A lysine on the target's surface sits in the middle of this site, where loops from both chains of an antibody Fv meet around it. The target is UPF0235 protein A2731_00670, from the bacterial candidate phyla. Every structure and outcome here is a computer prediction about the interface, not a measurement.

Target sequence: MTKDILIKVTPGASRDKIIEETENYLKIKIKATPTKGRANKALIKFLAEKYKIPASQIEIIKGLTSRNKLVRIYFI

Starting antibody: VH: QVQLVQSGAEVKKPGASVKVSCKASGYTFTNYAMHWVRQAPGQGLEWIGEFFPPLNLTNYNEKFKSKATMTVDTSTNTAYMELSSLRSEDTAVYYCASNRHFEFSTGIAYWGQGTLVTVSS VL: DIQMTQSPSSLSASVGDRVTITCSASSSIRIVYWYQQKPGKAPKLLIYDTSNLQSGVPSRFSGSGSGTDYTFTISSLQPEDIATYYCQQYKKDSLTFGQGTKVEIK

Here is the predicted structure of the unmutated complex.
Amino acid sequence: MTKDILIKVTPGASRDKIIEETENYLKIKIKATPTKGRANKALIKFLAEKYKIPASQIEIIKGLTSRNKLVRIYFI
Amino acid sequence: QVQLVQSGAEVKKPGASVKVSCKASGYTFTNYAMHWVRQAPGQGLEWIGEFFPPLNLTNYNEKFKSKATMTVDTSTNTAYMELSSLRSEDTAVYYCASNRHFEFSTGIAYWGQGTLVTVSS
Amino acid sequence: DIQMTQSPSSLSASVGDRVTITCSASSSIRIVYWYQQKPGKAPKLLIYDTSNLQSGVPSRFSGSGSGTDYTFTISSLQPEDIATYYCQQYKKDSLTFGQGTKVEIK
């Protein structure tokens, strides 16, 4: 089973937090990271902790270089 | 009833431009990706790119970044693709096509009828 | 970019035969889609998410696979199945089709 979630990421926060959440949408602040690759890894780690699943079950399928992302979660 | 209706066939000379339209109806146009795909005579399918309204995201196949420009008009539910600097190898049928479900990976379920663009001297 | 290589490029089989088409990805992927295209027509989605049958598609069509190797099967070829079949993947903001497999009746 998979679930796709629209996510808006704002880097530069002092800590990671959810600003807004609906069934298929998350607005998230992520601690400052110097590169987009590190921001993507931080996002995946945050989502893994939130959903209590391995990071390998989370894929950014659209918006790799954008703050607006479509993320797929593979539930086992 | 989902429909994607494309503009009619075009004949162009090398160096010209063409703009193909794709009018969508029967679903919420702004919820799903719109893809553009081409097929040269006797050849396979080539992905040109997509516009994904929920993220205001445009992705191009690298091969077509300098050739194609995709736009949308949400007030008329119409997608457009402009091809510039046409060459004879751009002769193809051009399709618009859409996913219906963003939550599931359902693939490209709806296709326009295709628009033949012929480039000849 | 992930290349999708279909095999064979064409085949000819009898009505009732089992037909198998493979699609090989240049690197690991999770999901493949399969399309049927008849001459002069737009492609039609048959299989989504590797193994799920699109609504209205006959049960003789099936898909399977994982990693880099994916298979599409017609369990009993029918005359109306004459078409070209394409695999497709989407990963990293990019979509690629296989080159197609033309299926004919002997």
């Amino acid at each position: 089973m998979t679930k796709d979630i629209l996510i808006k990421v704002t880097p530069g926060a002092s800590r990671d937090k959810i600003i807004e959440e609906t069934e298929n949408y998350l607005k998230i602040k992520i601690k400052a990271t110097p590169t987009k690759g590190r921001a993507n890894k931080a996002l995946i780690k945050f989502l893994a902790e939130k959903y209590k699943i391995p990071a390998s079950q989370i894929e950014i399928i659209k918006g790799l270089t954008s703050r607006n992302k479509l993320v797929r979660i593979y539930f086992i | 009833q989902v429909q994607l209706v494309q503009s009619g066939a075009e004949v162009k000379k090398p160096g010209a431009s063409v703009k193909v339209s794709c009018k969508a109806s029967g679903y919420t146009f702004t919820n799903y990706a719109m893809h553009w795909v081409r097929q040269a005579p006797g050849q396979g399918l080539e992905w040109i790119g997509e516009f994904f309204p929920p993220l205001n995201l445009t992705n191009y196949n690298e091969k077509f970044k300098s050739k194609a420009t995709m736009t949308v008009d949400t007030s008329t539910n119409t997608a457009y693709m402009e091809l510039s600097s046409l060459r004879s190898e751009d002769t193809a049928v051009y399709y618009c096509a859409s996913n219906r479900h963003f939550e599931f990976s359902t693939g490209i379920a709806y296709w326009g009828q295709g628009t033949l663009v012929t480039v000849s001297s | 970019d992930i290349q999708m290589t279909q095999s064979p490029s064409s085949l000819s089989a009898s009505v009732g035969d089992r037909v198998t088409i493979t699609c090989s990805a240049s690197s690991s992927i999770r999901i493949v889609y399969w399309y049927q295209q008849k001459p002069g027509k737009a492609p039609k989605l048959l299989i989504y998410d590797t193994s799920n049958l699109q609504s209205g598609v006959p049960s003789r069509f099936s898909g399977s696979g994982s990693g880099t190797d994916y298979t599409f099967t017609i369990s009993s070829l029918q005359p109306e199945d004459i078409a070209t079949y394409y695999c497709q993947q989407y990963k990293k903001d990019s979509l690629t089709f296989g080159q197609g497999t033309k299926v004919e009746i002997k």

Antibody residues carry H: for the heavy chain or L: for the light, and are numbered sequentially along each chain; target residues have no prefix. The central lysine, Lys62, forms a salt bridge with H:Glu50 and lies against H:Phe52, H:Leu57, L:Tyr90 and L:Asp93. Each trial modifies the current lead and is compared with it, beginning with the starting antibody.

What does L:Y90Q/L:D93Y do in CDR-L3? Predicted binding is far weaker, and the lead stands. L:Tyr90 hydrogen bonds to Lys62, while L:Asp93 hydrogen bonds to the backbone of Gly63 and Leu64. The variant cannot be placed reliably on the target, so its contacts are unknown, though disturbing this polar network is a plausible cause.

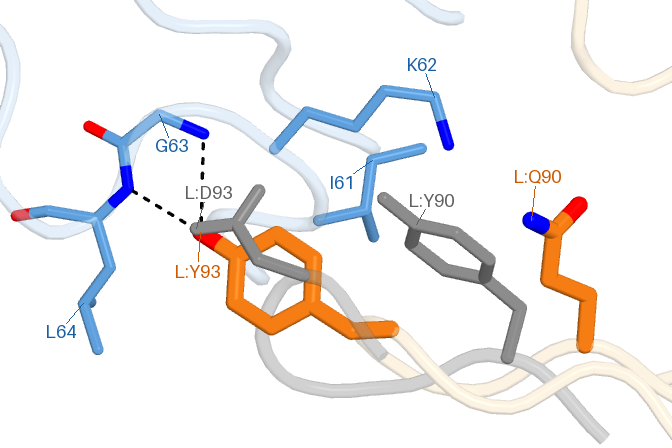
L:Y90Q/L:D93Y beside Ile61, Lys62, Gly63 and Leu64, with old side chains gray, new ones orange and target residues blue. In every panel, a dashed line is a polar contact in that particular model; the text follows the consensus of the predictions, so the two can differ.

How does H:A33V/H:F52L fare? Predicted affinity decreases sharply, and the pair is dropped. In the lead, H:Ala33 of CDR-H1 just grazes Lys62, and H:Phe52 of CDR-H2 lies across Leu6, Lys62 and Leu70. No dependable bound structure emerges. Leucine may cover that patch poorly, or valine may crowd the lysine.

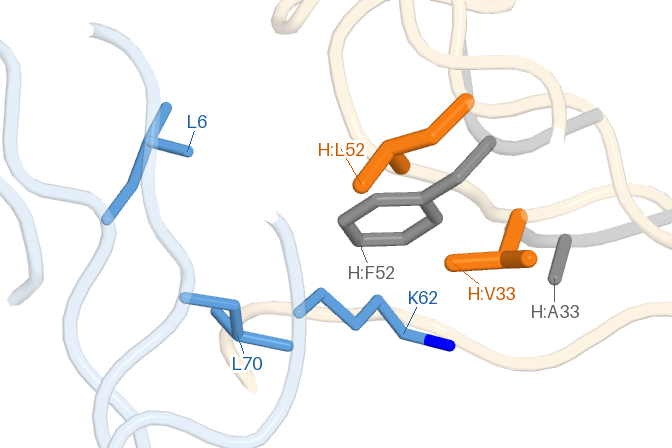
H:A33V/H:F52L near Leu6, Lys62 and Leu70.

What follows from H:F52I/H:L55T, both in CDR-H2? The pair is predicted to impair binding severely and is not kept. H:Leu55 normally rests against Leu6, Asn68, Lys69 and Leu70, sharing the two leucines with H:Phe52. The variant's placement is uncertain, but smaller, beta-branched side chains probably cover less of this nonpolar surface.

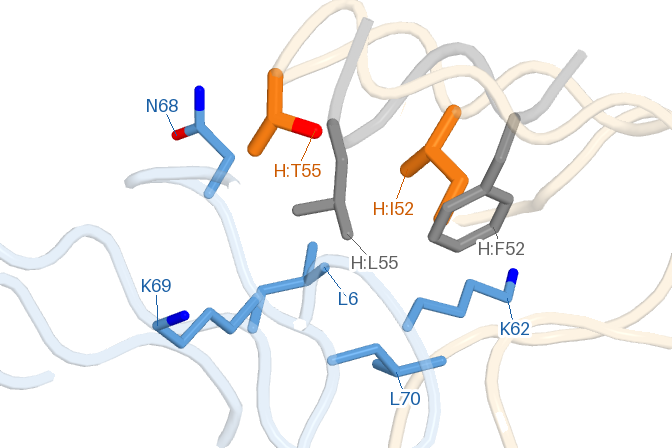
H:F52I/H:L55T with Leu6, Lys62, Asn68, Lys69 and Leu70.

What about L:I31L in CDR-L1? Predicted binding is stronger, and this becomes the current lead. Isoleucine leans on Arg72, whereas leucine meets Tyr74. The two side chains are the same size, so the gain probably comes from shape: branching farther from the backbone may bring the methyl groups within reach of the ring.

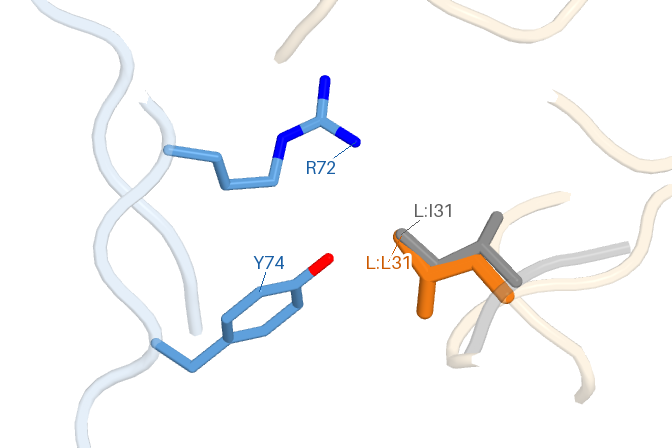
L:I31L beside Arg72 and Tyr74.

Where does H:G107Y/L:Y33F take the design? Predicted affinity increases, and both changes carry forward. Position 107 in CDR-H3 has no lasting target contact before or after, and position 33 in CDR-L1 gives up a faint touch on Arg72. Elsewhere, H:Phe102 settles against Asp4 and Leu70, and H:Phe52 gains packing on Leu6. The benefit seems indirect, perhaps through loop positioning, and cannot be assigned to either change alone.

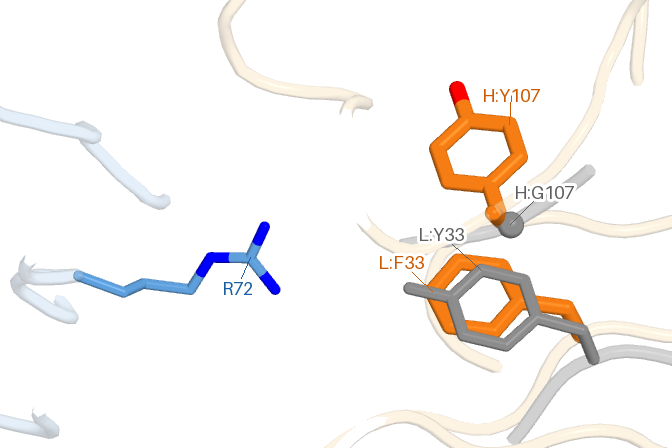
H:G107Y/L:Y33F, shown with Arg72.

What happens with H:F52I/L:Y90Q? Predicted binding is much weaker, so the lead is retained. H:Ile52 still reaches Lys62 but loses Leu6 and Leu70, and H:Pro54, H:Leu55 and H:Phe102 also lose packing. L:Gln90 stays against Lys62 while its hydrogen bond moves to the Ile61 backbone. New contacts, including a salt bridge from L:Arg30 to Glu59, apparently cannot offset these losses.

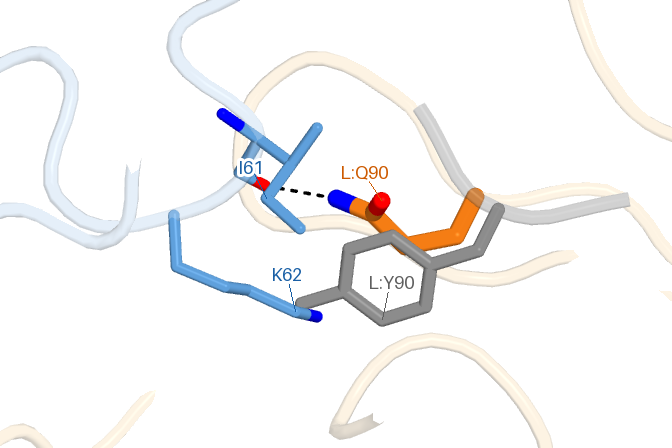
The L:Y90Q change beside Ile61 and Lys62.

How does the lead respond to H:E103R/L:D93N? Predicted affinity decreases greatly, and neither change stays. H:Glu103 in CDR-H3 lies against Asp4 and hydrogen bonds to Arg72 through its backbone; arginine holds no stable contact. L:Asn93 packs against Lys62 and Leu64 and keeps the bond to Gly63, but lacks the lead's hydrogen bonds to the Ile61 and Leu64 backbone. Making the antibody more positive near Lys62 and Arg72 may add to the cost.

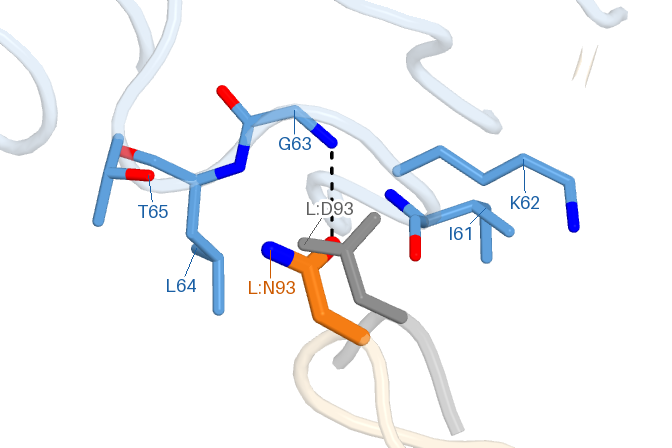
The L:D93N change along the target segment from Ile61 to Thr65.

What comes of H:S105D/L:L31F? It is predicted to impair binding and is set aside. Both positions keep their contacts: the backbone at 105 in CDR-H3 still bonds to Lys62, and L:Phe31 still meets Tyr74. L:Arg30 gains the Glu59 salt bridge, but H:Phe52 loses packing on Leu6 and L:Asp93 its backbone bond to Ile61. The larger side chains may disturb the fit at a distance.

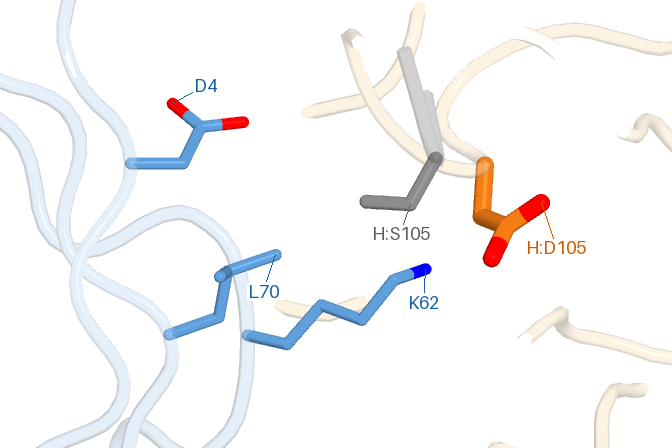
The H:S105D change with Asp4, Lys62 and Leu70.

What does L:D93Y do on its own? Predicted binding is far weaker, and aspartate stays. Tyrosine lies against Ile61, Lys62 and Leu64 and bonds to the Ile60 backbone, but forfeits the hydrogen bonds to Ile61, Gly63 and Leu64. Lys62 also loses its bond to H:Ser105 and its packing with L:Tyr90. A compact carboxylate, good at accepting hydrogen bonds from backbone amides, seems to suit this loop much better than a bulky ring.

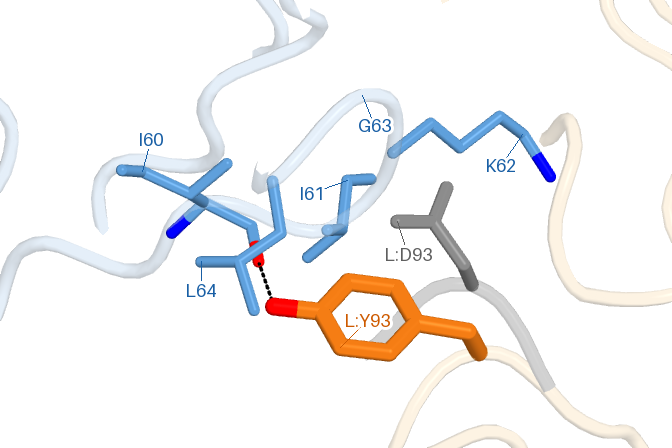
L:D93Y along the target segment from Ile60 to Leu64.

And H:P53L/L:K92G? The pair is predicted to improve binding and joins the lead. Position 53 in CDR-H2 has no consistent target contact either way, and glycine in CDR-L3 only brushes Leu64, where lysine packs against it. H:Glu50 gains packing on Lys62, L:Asp93 on Leu64, and L:Arg30 pairs with Glu59. Other contacts go, including H:Leu55 with Leu70 and the L:Asp93 backbone bond to Ile61. Removing proline and adding glycine both free the backbone, which may let the loops resettle.

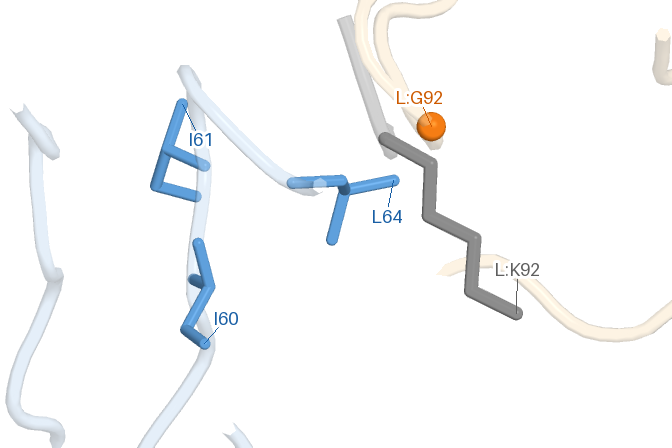
The L:K92G change near Ile60, Ile61 and Leu64.

What is the effect of H:Y32S/H:E103S? Predicted affinity increases, giving a new lead. Position 32 in CDR-H1 makes no sustained contact, and position 103 now only skims Asp4 and Arg72, whether as glutamate or serine. H:Thr106 gains a hydrogen bond to Arg72, while L:Tyr90 loses its bond to Lys62. This exchange does not clearly explain the gain.

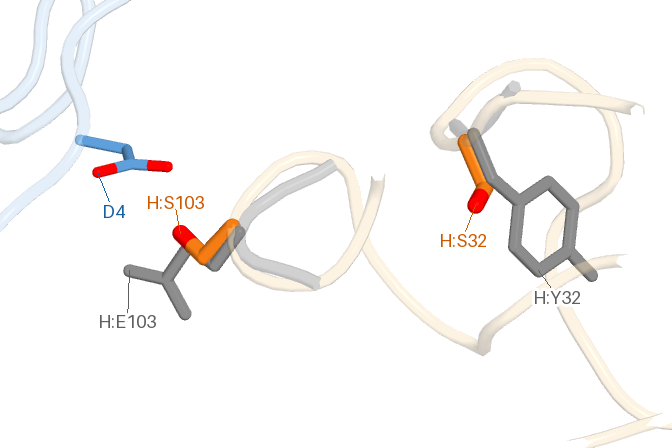
H:Y32S/H:E103S, shown with Asp4.

How does H:F52Y/L:R30P compare? Predicted binding is weaker, and the lead is unchanged. H:Tyr52 covers Leu6, Lys62 and Leu70 as phenylalanine does. Proline in CDR-L1 merely brushes Glu59, giving up arginine's salt bridge there, its hydrogen bond to the Ser56 backbone and its packing on Tyr74. That loss is a likely contributor, although H:Ser105 and H:Thr106 also lose hydrogen bonds, and tyrosine may share the blame.

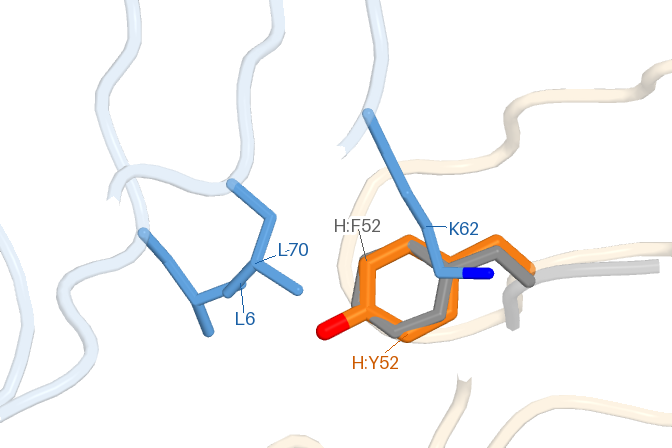
The H:F52Y change against Leu6, Lys62 and Leu70.

What does L:G92L bring? Predicted affinity is essentially unchanged, so the lead keeps glycine. Leucine restores packing against Leu64, which glycine scarcely reaches. The contact may be worth little, or its value may be cancelled by lost backbone freedom.

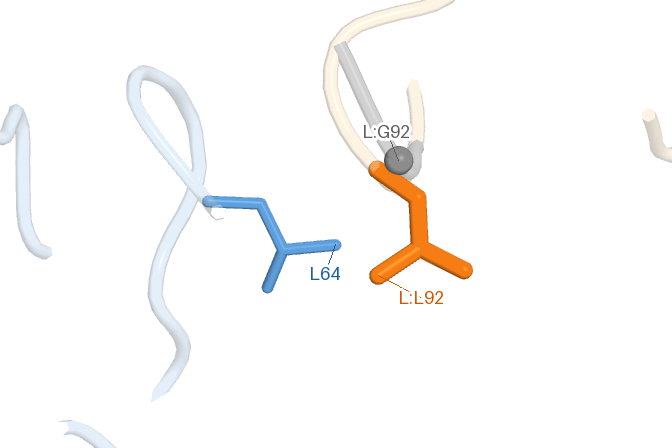
L:G92L beside Leu64.

What results from H:F52Y/L:D93V? Predicted affinity decreases steeply, and the pair is discarded. H:Tyr52 again preserves the ring's contacts. L:Val93 makes only glancing contact with Ile61 and Lys62, and its nonpolar side chain cannot hydrogen bond to Gly63 or Leu64. H:Ser105 also loses a bond to Lys62. Given the result for L:D93Y alone, losing aspartate is the likelier main cause.

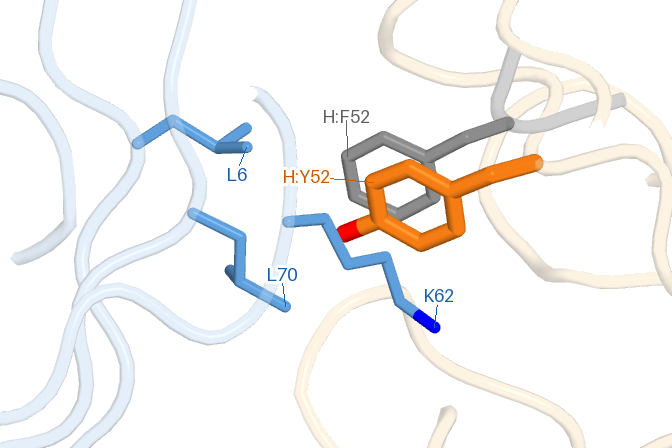
The H:F52Y change with Leu6, Lys62 and Leu70 around it.

How does H:H35Y/L:Y90P turn out? It is predicted to impair binding and is left behind. Position 35 in CDR-H1 loses its slight touch on Lys62, and L:Pro90 abandons tyrosine's packing on Ile61 and Lys62, only grazing Arg72. The antibody shifts on the target, gaining CDR-H3 contacts with Asp4 and Asn24 but losing CDR-H2 packing. Removing the ring beside Lys62 may help unseat it.

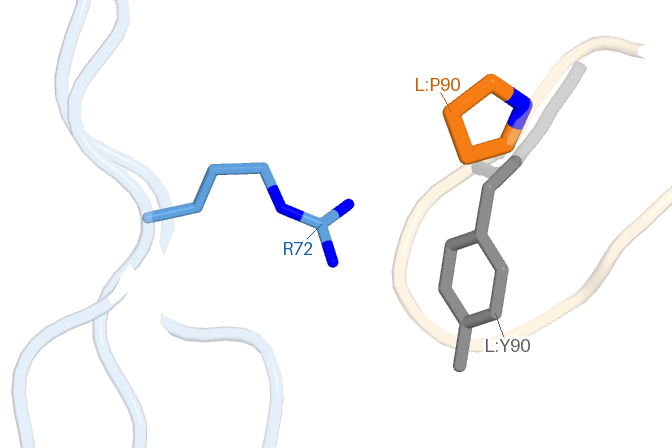
The L:Y90P change near Arg72, with the previous antibody overlaid on the new binding position.

What happens with H:R100V in CDR-H3? Predicted binding stays about the same, and the change is not adopted. Neither arginine nor valine holds a steady contact with the target, which may be why removing the charge matters so little.

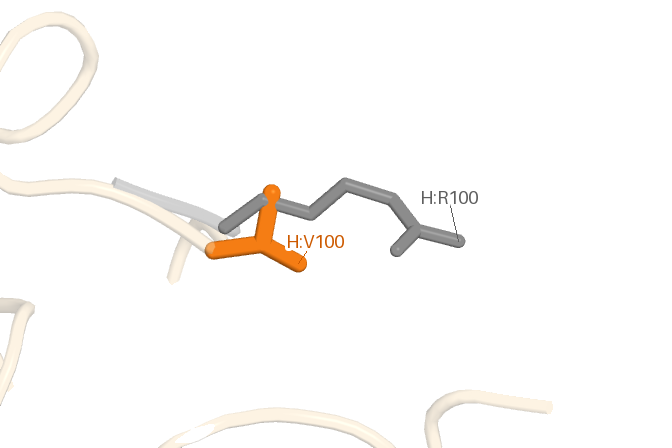
H:R100V, with no target residue near enough to show.

The best design overall is the lead reached with H:Y32S/H:E103S. In full it carries H:Y32S/H:P53L/H:E103S/H:G107Y and L:I31L/L:Y33F/L:K92G. Its predicted binding is far stronger than the starting antibody's, and its interface is modelled with confidence.

Final sequence: VH: QVQLVQSGAEVKKPGASVKVSCKASGYTFTNSAMHWVRQAPGQGLEWIGEFFLPLNLTNYNEKFKSKATMTVDTSTNTAYMELSSLRSEDTAVYYCASNRHFSFSTYIAYWGQGTLVTVSS VL: DIQMTQSPSSLSASVGDRVTITCSASSSIRLVFWYQQKPGKAPKLLIYDTSNLQSGVPSRFSGSGSGTDYTFTISSLQPEDIATYYCQQYKGDSLTFGQGTKVEIK

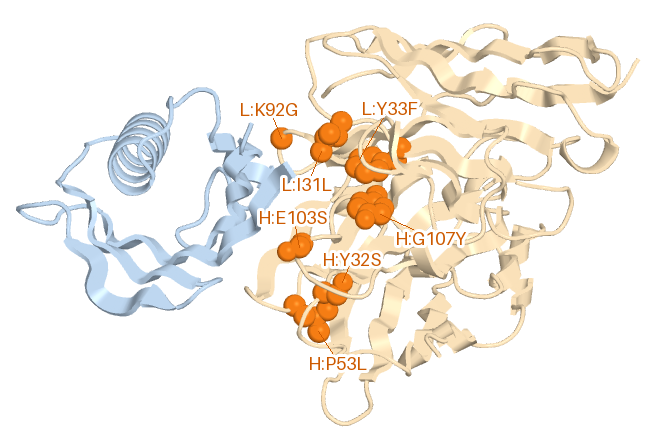
The whole final complex, with the target pale blue, the antibody pale orange and side chains that differ from the start as orange spheres.

The predictions favor a binder that encloses Lys62, meeting its charged tip with an acid at H:Glu50 and hydrogen bonds from H:Ser105, and flanking it with the rings of H:Phe52 and L:Tyr90. Next to it, the Gly63 and Leu64 backbone is best served by the small, acidic L:Asp93. The patch around Leu6 and Leu70 calls for nonpolar cover from H:Phe52, H:Pro54, H:Leu55 and H:Phe102. Farther out, the long, positive L:Arg30 reaches Ser56, Glu59 and Tyr74, H:Thr106 offers Arg72 a hydrogen bond, and leucine is preferred at L:31.

The predictions disfavor designs that replace L:Asp93, remove the ring at H:52 or L:90, or put proline at L:30, though of these only the aspartate is tested alone. Extra packing on Leu64 from L:92 brings no clear return. They favor keeping the central side chains and adjusting nearby positions that touch the target lightly or not at all.